# Editing an antibody Fv against proteinase inhibitor I78

A loop phenylalanine, following a leucine and an aspartate, is the only aromatic residue in this site on proteinase inhibitor I78 from Pseudogymnoascus. All structures and binding outcomes described here are computed, not measured.

Target sequence: MPLVAPQISGDVVPQTQDWTNRLMGKTIGDENSVTTFAMSDLPENTRIIPEGQPAALDFQENRLNVHLGKDGTVRQVTQG

Starting Fv: VH: QVQLVQSGAEVKKPGSSVKVSCKASGGSFSNYAMHWVRQAPGQGLEWMGIIGIYFDETYYNQRFKGRVTITADESTSTAYMELSSLRSEDTAVYYCARILDVSRPTDGLAVWGQGTLVTVSS VL: DIVMTQTPLSLSVTPGQPASISCRSSQSVLELKHGSLLHWYLQKPGQSPQLLIYEASNRASGVPDRFSGSGSGTDFTLKISRVEAEDVGVYYCMQSYLLPYTFGQGTKLEIK

A model of the two together, with the target as the first chain:
């Protein structure tokens, strides 16, 4: 279960939703394209999780978890 | 700096169970997974399983499926590993281990308990 | 499960000479963001394992710079530029790319 960071007043953008919008359906690779998200543009504290592997075995408040399908495309994004 | 202190050595009969404790001090407990690793005499290291304490989730090496139970008690900062239906080949030193509190995201197990010898004999 | 194969299984080295230990994984342990999730440990006689190298090439805190790690994907090497008496023990590689985590068989280093 992703941990939602505390929201600050003003315009609120859920961190997980923003990353989901940017990553879903893409592969992770060397450069940005219509089908690929560049690895270098991911936050430093990011974990790439292959299909079938558990994601919730530890908690790191600022970590982005990028869950891949068998074909290497992003299927889910969580934080924690 | 987090430290892990394990319970003392045990001598057990075949068919019984053992429960080894691992107390964490000097750092945070609940945000970090606890791993269990064993080493039979003269042999290499064998990863047994993990508990993700924050989400209370476990994953066990299938070699031990049905015999290993890993739990944690946040109020005492203590993790436990219980191995049931003991056999002579379960004679080993059992370690708890985890990552450092302040490490970058890495899976390197930097903190280890002192080990608990469990001897299974008739 | 990912099988980790170490070579050699034992190694006898004159003090001051270099040593090299190989670890090969049965499949890639390369994680796209952080590199190869391959770690090296030393277990000195009578002690718990201690982390030497994490993510193939990064020295853990307090580890002397004579230890270095290299490699990517499936082939990894731990090097000791000048072996000292305190380096005696068994060296293990471990992958953390997939559960269950798995260790190599170990490489025993002795001083001759």
């Amino acid at each position: 279960m992703p941990l939602v960071a505390p929201q600050i007043s003003g315009d609120v953008v859920p961190q997980t939703q923003d990353w989901t919008n940017r990553l879903m359906g893409k592969t992770i690779g060397d450069e940005n394209s219509v089908t690929t998200f560049a690895m270098s543009d991911l936050p430093e504290n990011t974990r790439i999780i292959p299909e079938g592997q558990p994601a919730a075995l530890d908690f790191q408040e600022n970590r982005l978890n990028v869950h891949l399908g068998k074909d290497g495309t992003v299927r889910q994004v969580t934080q924690g | 700096q987090v430290q892990l202190v394990q319970s003392g050595a045990e001598v057990k009969k075949p068919g019984s169970s053992v429960k080894v404790s691992c107390k964490a001090s000097g750092g945070s407990f609940s945000n970090y997974a606890m791993h269990w690793v064993r080493q039979a005499p003269g042999q290499g290291l064998e990863w047994m399983g993990i508990i993700g304490i924050y989400f209370d989730e476990t994953y066990y090496n299938q070699r031990f499926k049905g015999r290993v139970t890993i739990t944690a008690d946040e109020s005492t900062s203590t993790a436990y590993m219980e191995l049931s239906s003991l056999r002579s080949e379960d004679t080993a030193v059992y370690y708890c281990a985890r990552i450092l509190d302040v490490s970058r995201p890495t899976d390197g197990l930097a903190v280890w308990g002192q080990g608990t010898l469990v001897t299974v004999s008739s | 499960d990912i099988v980790m194969t170490q070579t050699p299984l034992s190694l006898s080295v004159t003090p001051g000479q270099p040593a090299s230990i190989s670890c090969r994984s049965s499949q890639s342990v390369l994680e796209l963001k952080h590199g190869s999730l391959l770690h090296w440990y030393l277990q000195k006689p009578g002690q718990s394992p201690q982390l030497l190298i994490y993510e193939a090439s990064n020295r853990a805190s307090g580890v002397p710079d004579r230890f270095s790690g290299s490699g990517s994907g499936t082939d990894f090497t731990l090097k000791i530029s000048r072996v000292e008496a305190e380096d005696v023990g068994v060296y293990y590689c471990m992958q953390s790319y997939l559960l269950p985590y798995t260790f190599g068989q170990g490489t025993k280093l002795e001083i001759k």

Binder residues carry the prefix H: (heavy chain) or L: (light chain), and target residues have none. Numbering is sequential along each chain and follows no antibody scheme. Each design is made from, and compared with, the best so far, called the parent. The starting Fv cannot be placed on the target with confidence.

## 1. H:Gly52Trp

H:Gly52Trp in CDR-H2 is predicted to impair binding. Neither the glycine nor the bulky indole gives a reliable complex, so contacts cannot explain the result.

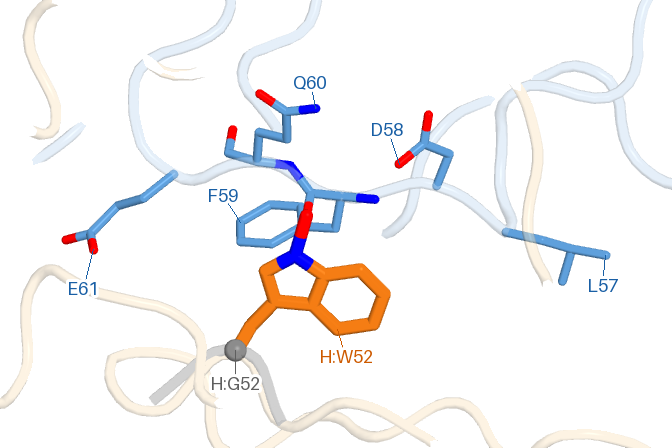
H:Gly52Trp, with the parent laid onto the new pose, shows the old side chain in gray, the new in orange and target residues Leu57 to Glu61 in blue. In every panel, a dashed line is a polar contact in that particular model; the discussion ignores those that don't recur across predictions.

## 2. H:Gly52Leu and L:Lys33Tyr

With H:Gly52Leu in CDR-H2 and L:Lys33Tyr in CDR-L1, computed binding goes down. Placement remains uncertain, and the two effects cannot be separated. The starting Fv stays the parent.

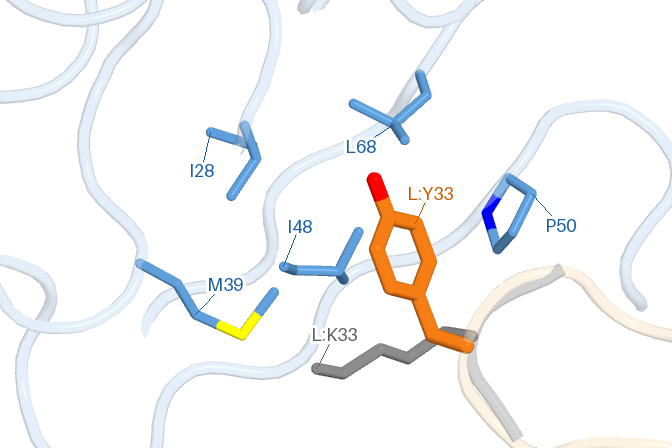
L:Lys33Tyr is shown with target Met39, Ile48 and Pro50, the parent laid onto the new pose.

## 3. L:His34Gln and L:Leu98Ile

Together, L:His34Gln in CDR-L1 and L:Leu98Ile in CDR-L3 are predicted to be beneficial. A defined pose emerges, in which L:Ile98 rests against Gln53 and L:Gln34 grazes Arg47. The pair may help seat the light chain, although neither edit can be credited alone. Both are carried forward.

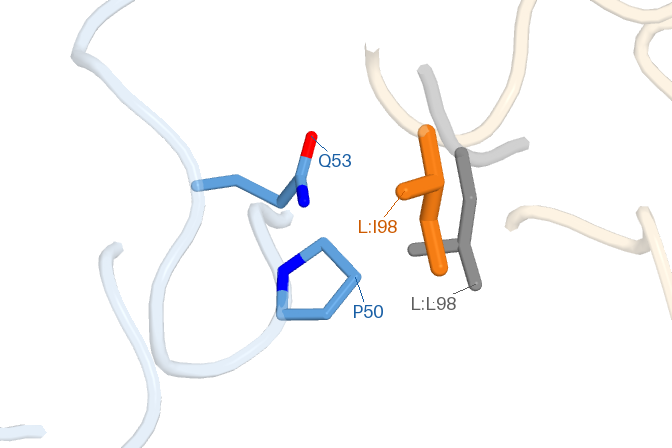
L:Leu98Ile is shown with target Pro50 and Gln53.

## 4. H:Pro105Glu

H:Pro105Glu in CDR-H3 is predicted to improve binding greatly. The proline only brushes Asn45 and Gln60, and the glutamate makes no lasting target contact, but H:Ile99 now lies against Asp58. The benefit is probably indirect: removing proline's backbone constraint may let the loop settle closer. This design becomes the parent.

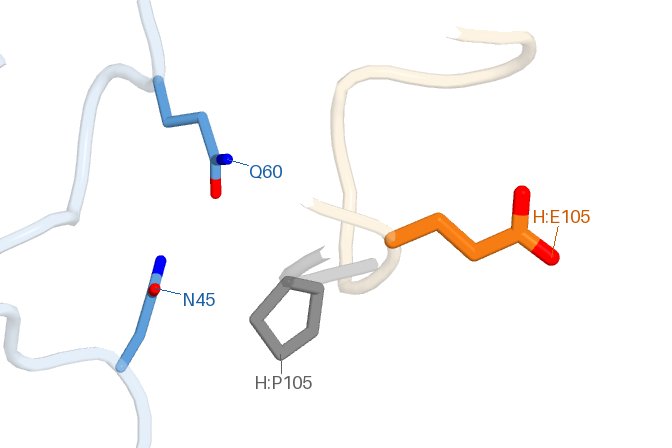
H:Pro105Glu is shown with target Asn45 and Gln60.

## 5. L:Glu31Trp

L:Glu31Trp in CDR-L1 is far inferior by the score. The glutamate lies along Arg47 and Ile48 and hydrogen-bonds to the Ile48 backbone, whereas tryptophan leaves no dependable pose. A large neutral ring presumably cannot replace a carboxylate that accepts a backbone hydrogen bond beside a positive residue.

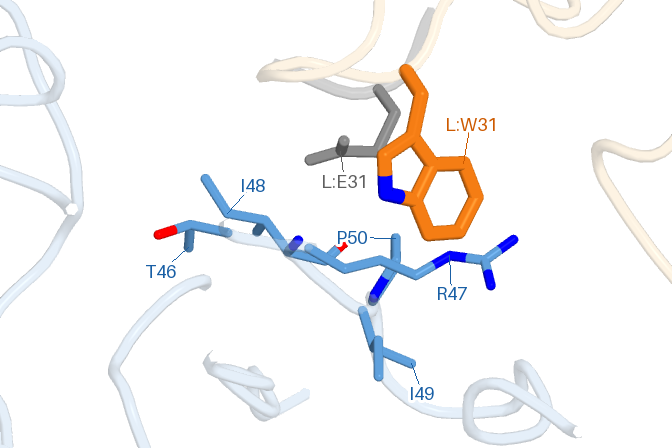
L:Glu31Trp is shown with target residues Thr46 to Pro50.

## 6. L:Lys33Thr

Predicted binding is sharply reduced by L:Lys33Thr in CDR-L1. Lysine stretches across Leu42, Glu44, Thr46 and Ile48, hydrogen-bonding to the Leu42 backbone. Threonine bonds to the Thr46 backbone instead and packs only against Ile48, while H:Ile99 loses Asp58. The shorter side chain apparently lacks the reach to cover this patch.

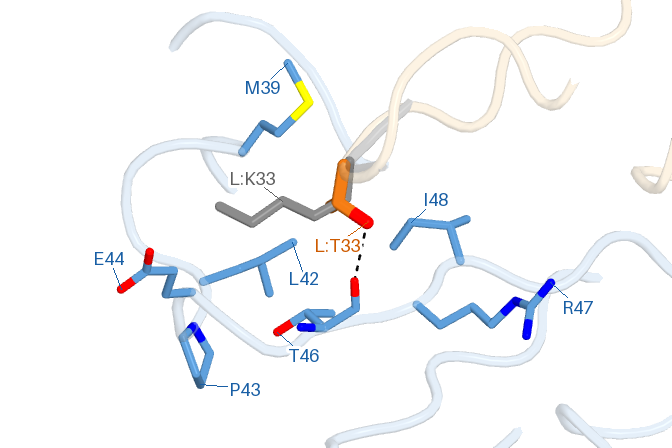
L:Lys33Thr is shown with target Leu42, Glu44, Thr46 and Ile48.

## 7. H:Tyr54Ile

H:Tyr54Ile in CDR-H2 is predicted to be strongly deleterious. Isoleucine still meets Phe59, but H:Phe55 shifts from Phe59 to Ala56, H:Tyr59 loses Leu57, and H:Ile99 loses Asp58. A new hydrogen bond from L:Lys33 to the Pro43 backbone does not compensate. A flat ring against Phe59 may position the heavy chain better than a branched side chain can.

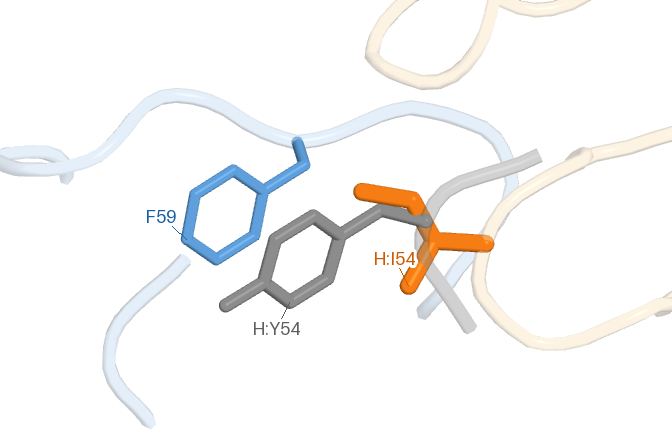
H:Tyr54Ile is shown with target Phe59.

## 8. H:Ile53Asp

Computed binding goes down steeply with H:Ile53Asp in CDR-H2. The isoleucine has no persistent target contact, yet its replacement makes the pose uncertain. Direct contacts do not explain this; a charge in place of a hydrophobic group may disturb the loop that presents H:Tyr54 and H:Phe55.

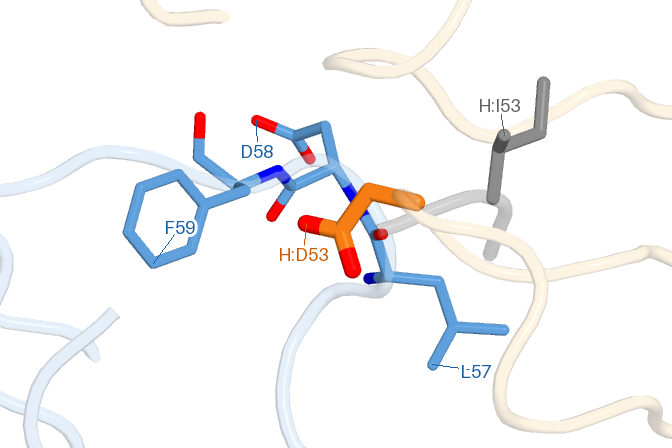
H:Ile53Asp, laid onto the parent's pose, is shown with target Leu57, Asp58 and Phe59.

## 9. L:Ser96Asp

L:Ser96Asp in CDR-L3 is superior by the score. Serine only skims Arg47, and aspartate holds no stable target contact. Elsewhere, L:Lys33 gains a hydrogen bond to the Pro43 backbone, while H:Asp107 loses its salt bridge to Arg47. These mixed changes give no clear explanation, and the added acid forms no steady ion pair with Arg47. The edit joins the parent.

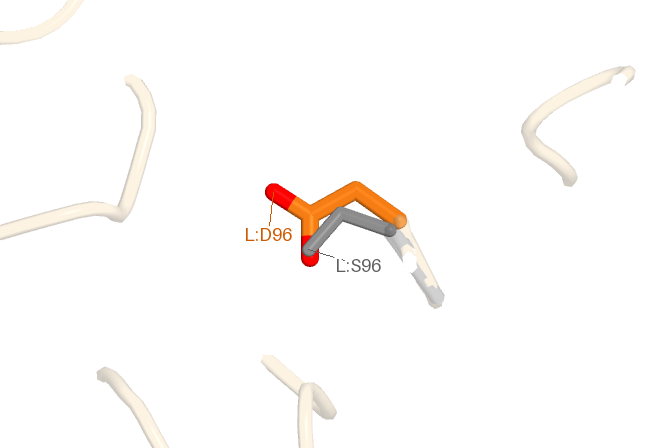
L:Ser96Asp is shown with no target residue near enough to draw.

## 10. H:Tyr59Asp

H:Tyr59Asp in CDR-H2 is predicted to impair binding severely. The tyrosine covers Pro54 and Leu57; with aspartate, the Fv can no longer be placed reliably. A small, charged side chain is probably a poor partner for these nonpolar residues.

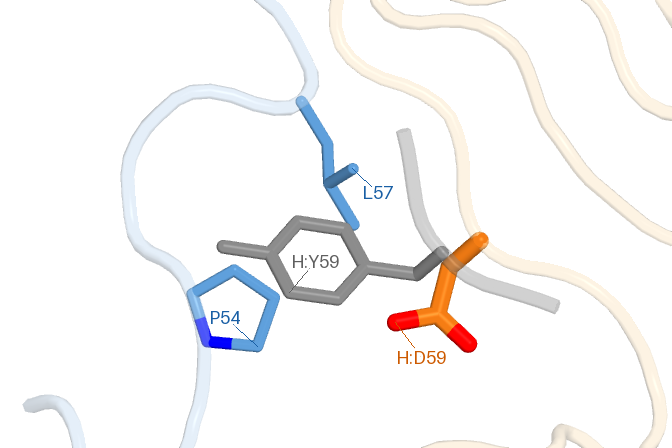
H:Tyr59Asp is shown with target Pro54 and Leu57.

## 11. L:Glu31Asp

With L:Glu31Asp in CDR-L1, predicted binding is greatly reduced. One methylene shorter, aspartate loses the Arg47 packing and the Ile48 backbone hydrogen bond, scarcely reaching Ile48. The hydrogen bonds from L:Lys33 to Pro43 and L:Gln34 to Arg47 also disappear, as does H:Ile99 packing against Asp58, although H:Phe55 and H:Glu57 pick up Ala56. Taken with the tryptophan result, this suggests that the position needs both the carboxylate and its reach.

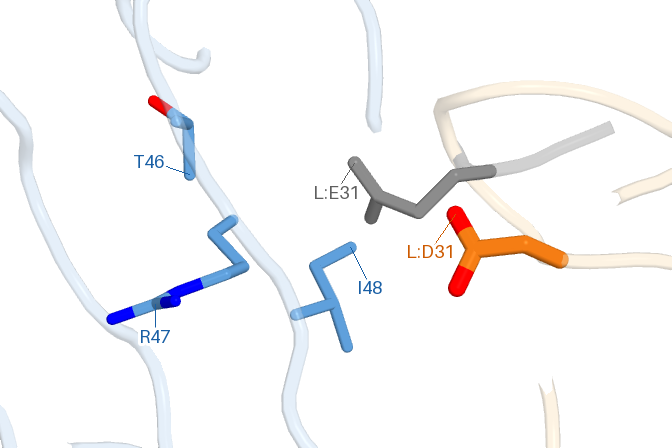
L:Glu31Asp is shown with target Thr46, Arg47 and Ile48.

## 12. H:Tyr54Thr and H:Val102Gln

The design combining H:Tyr54Thr in CDR-H2 and H:Val102Gln in CDR-H3 is far inferior by the score. Threonine gives up Phe59. Valine packs against Asp58 and Gln60 and bonds to Gln60 through its own backbone, whereas glutamine merely brushes Gln60. H:Ile99 loses Asp58 and L:Gln34 its bond to Arg47, while H:Phe55 gains Ala56. Either edit could be responsible, though the result fits a preference for a ring at H:54.

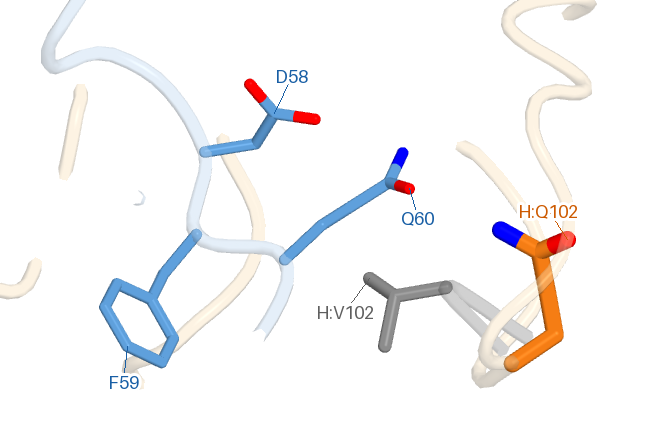
H:Val102Gln is shown with target Asp58, Phe59 and Gln60.

## 13. H:Ala33Leu

H:Ala33Leu in CDR-H1 is predicted to be highly deleterious. Alanine touches Leu57 while its backbone hydrogen-bonds to Asp58. Leucine packs against both but loses that bond. H:Asn31 also loses its packing and backbone pairing with Phe59, and H:Tyr59 leaves Pro54, although H:Phe55 gains Ala56. The extra bulk probably holds CDR-H1 too far away for its backbone hydrogen bonds.

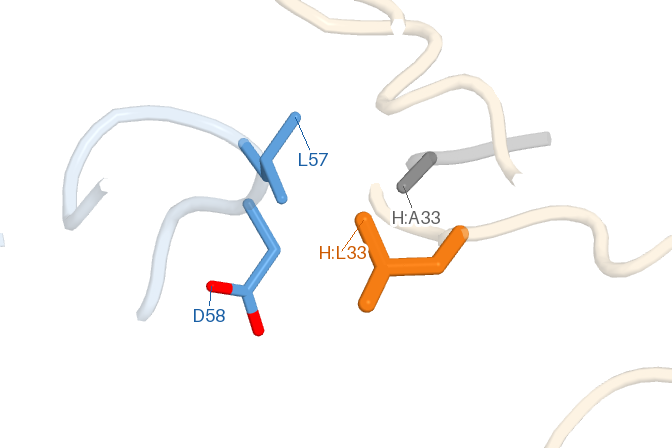
H:Ala33Leu is shown with target Leu57 and Asp58.

## 14. L:Gln34Asn and L:Ile98Gln

Pairing L:Gln34Asn in CDR-L1 with L:Ile98Gln in CDR-L3 sends computed binding sharply down. In the parent, L:Gln34 packs against and hydrogen-bonds to Arg47; the shorter asparagine does neither. L:Gln98 makes only glancing contact with Gln53, where isoleucine packs. L:Tyr97 gains a backbone hydrogen bond to Gln53 and H:Phe55 meets Ala56, but H:Asn31 loses packing against Phe59, as do H:Ile99 and H:Val102 against Asp58. Both lost reach and added polarity may contribute.

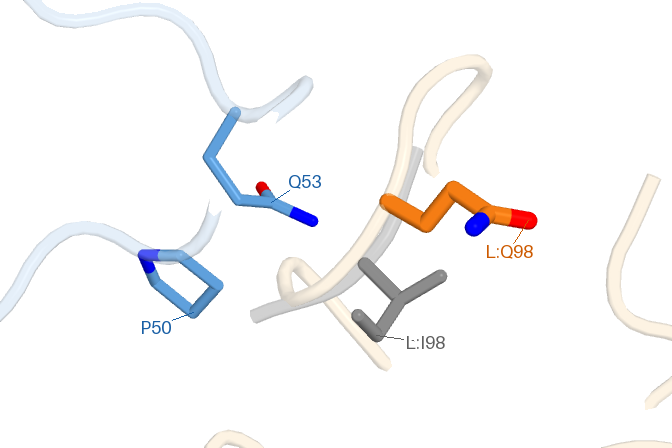
L:Ile98Gln is shown with target Pro50 and Gln53.

## 15. H:Tyr59Ala

Predicted binding is much reduced by H:Tyr59Ala in CDR-H2. Alanine reaches neither Pro54 nor Leu57. H:Phe55 and H:Glu57 gain Ala56, but H:Ile99 and H:Val102 lose Asp58, and the H:Val102 backbone bond to Gln60 breaks. Since alanine and aspartate both fare poorly, loss of the ring's broad surface is a likelier cause than charge alone.

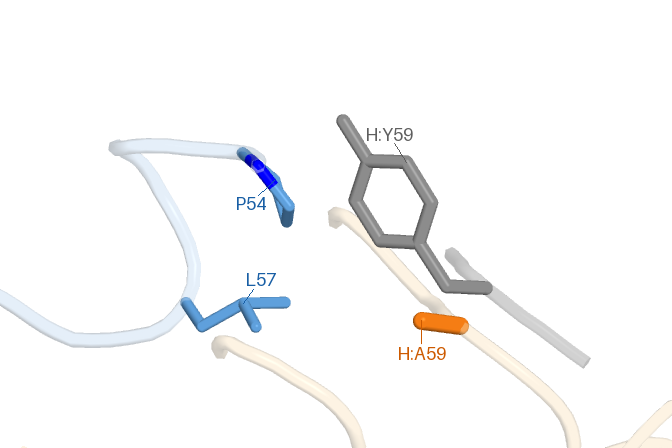
H:Tyr59Ala is shown with target Pro54 and Leu57.

## 16. L:Leu99Trp

L:Leu99Trp in CDR-L3 is predicted to impair binding greatly. Tryptophan keeps leucine's backbone hydrogen bond to Gln53 and its Pro54 contact, and adds Leu57. However, H:Tyr59 loses both Pro54 and Leu57, and L:Gln34 its bond to Arg47. The indole appears to win its extra contact by displacing the tyrosine.

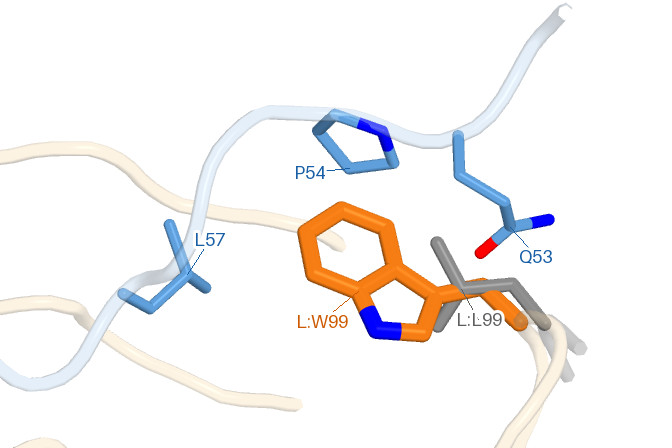
L:Leu99Trp is shown with target Gln53, Pro54 and Leu57.

## Final design and target preferences

Design 9 is the best overall, carrying H:Pro105Glu, L:His34Gln, L:Ser96Asp and L:Leu98Ile. It is far superior to the start by the score, and its interface is predicted with moderate confidence.

Final Fv: VH: QVQLVQSGAEVKKPGSSVKVSCKASGGSFSNYAMHWVRQAPGQGLEWMGIIGIYFDETYYNQRFKGRVTITADESTSTAYMELSSLRSEDTAVYYCARILDVSRETDGLAVWGQGTLVTVSS VL: DIVMTQTPLSLSVTPGQPASISCRSSQSVLELKQGSLLHWYLQKPGQSPQLLIYEASNRASGVPDRFSGSGSGTDFTLKISRVEAEDVGVYYCMQDYILPYTFGQGTKLEIK

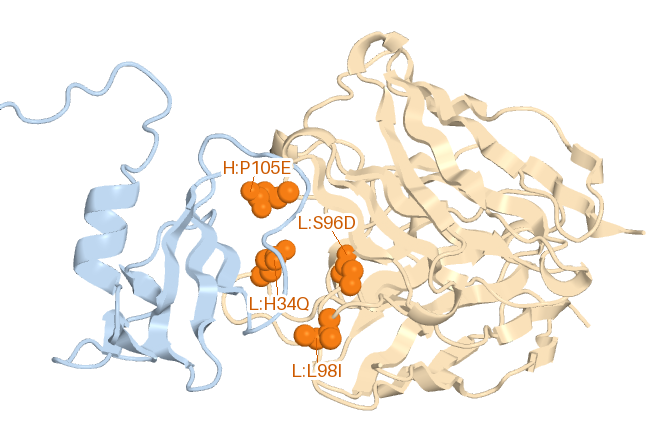
The final complex shows the target in pale blue, the binder in pale orange and the side chains that differ from the start as orange spheres.

Along the target loop from Pro54 to Gln60, the predictions favor aromatic rings at H:54, against Phe59, and at H:59, over Pro54 and Leu57, with H:Phe55 touching both Leu57 and Phe59. A small residue at H:33 appears to permit backbone hydrogen bonds to Asp58 and Phe59, while H:Ile99 and H:Val102 supply aliphatic packing against Asp58.

Around Arg47 and Ile48, they favor long polar side chains: glutamate at L:31, lysine at L:33 and, less certainly, glutamine at L:34. L:Ile98 and L:Leu99 provide medium-sized hydrophobic partners for Gln53 and Pro54. Acidic residues at H:105 and L:96 are favored despite making no steady target contact.

The predictions disfavor shortening the CDR-L1 contact residues, removing either of these CDR-H2 tyrosines, placing aspartate at H:53, and adding bulk at H:33, L:31 or L:99, even when the larger residue gains a contact of its own.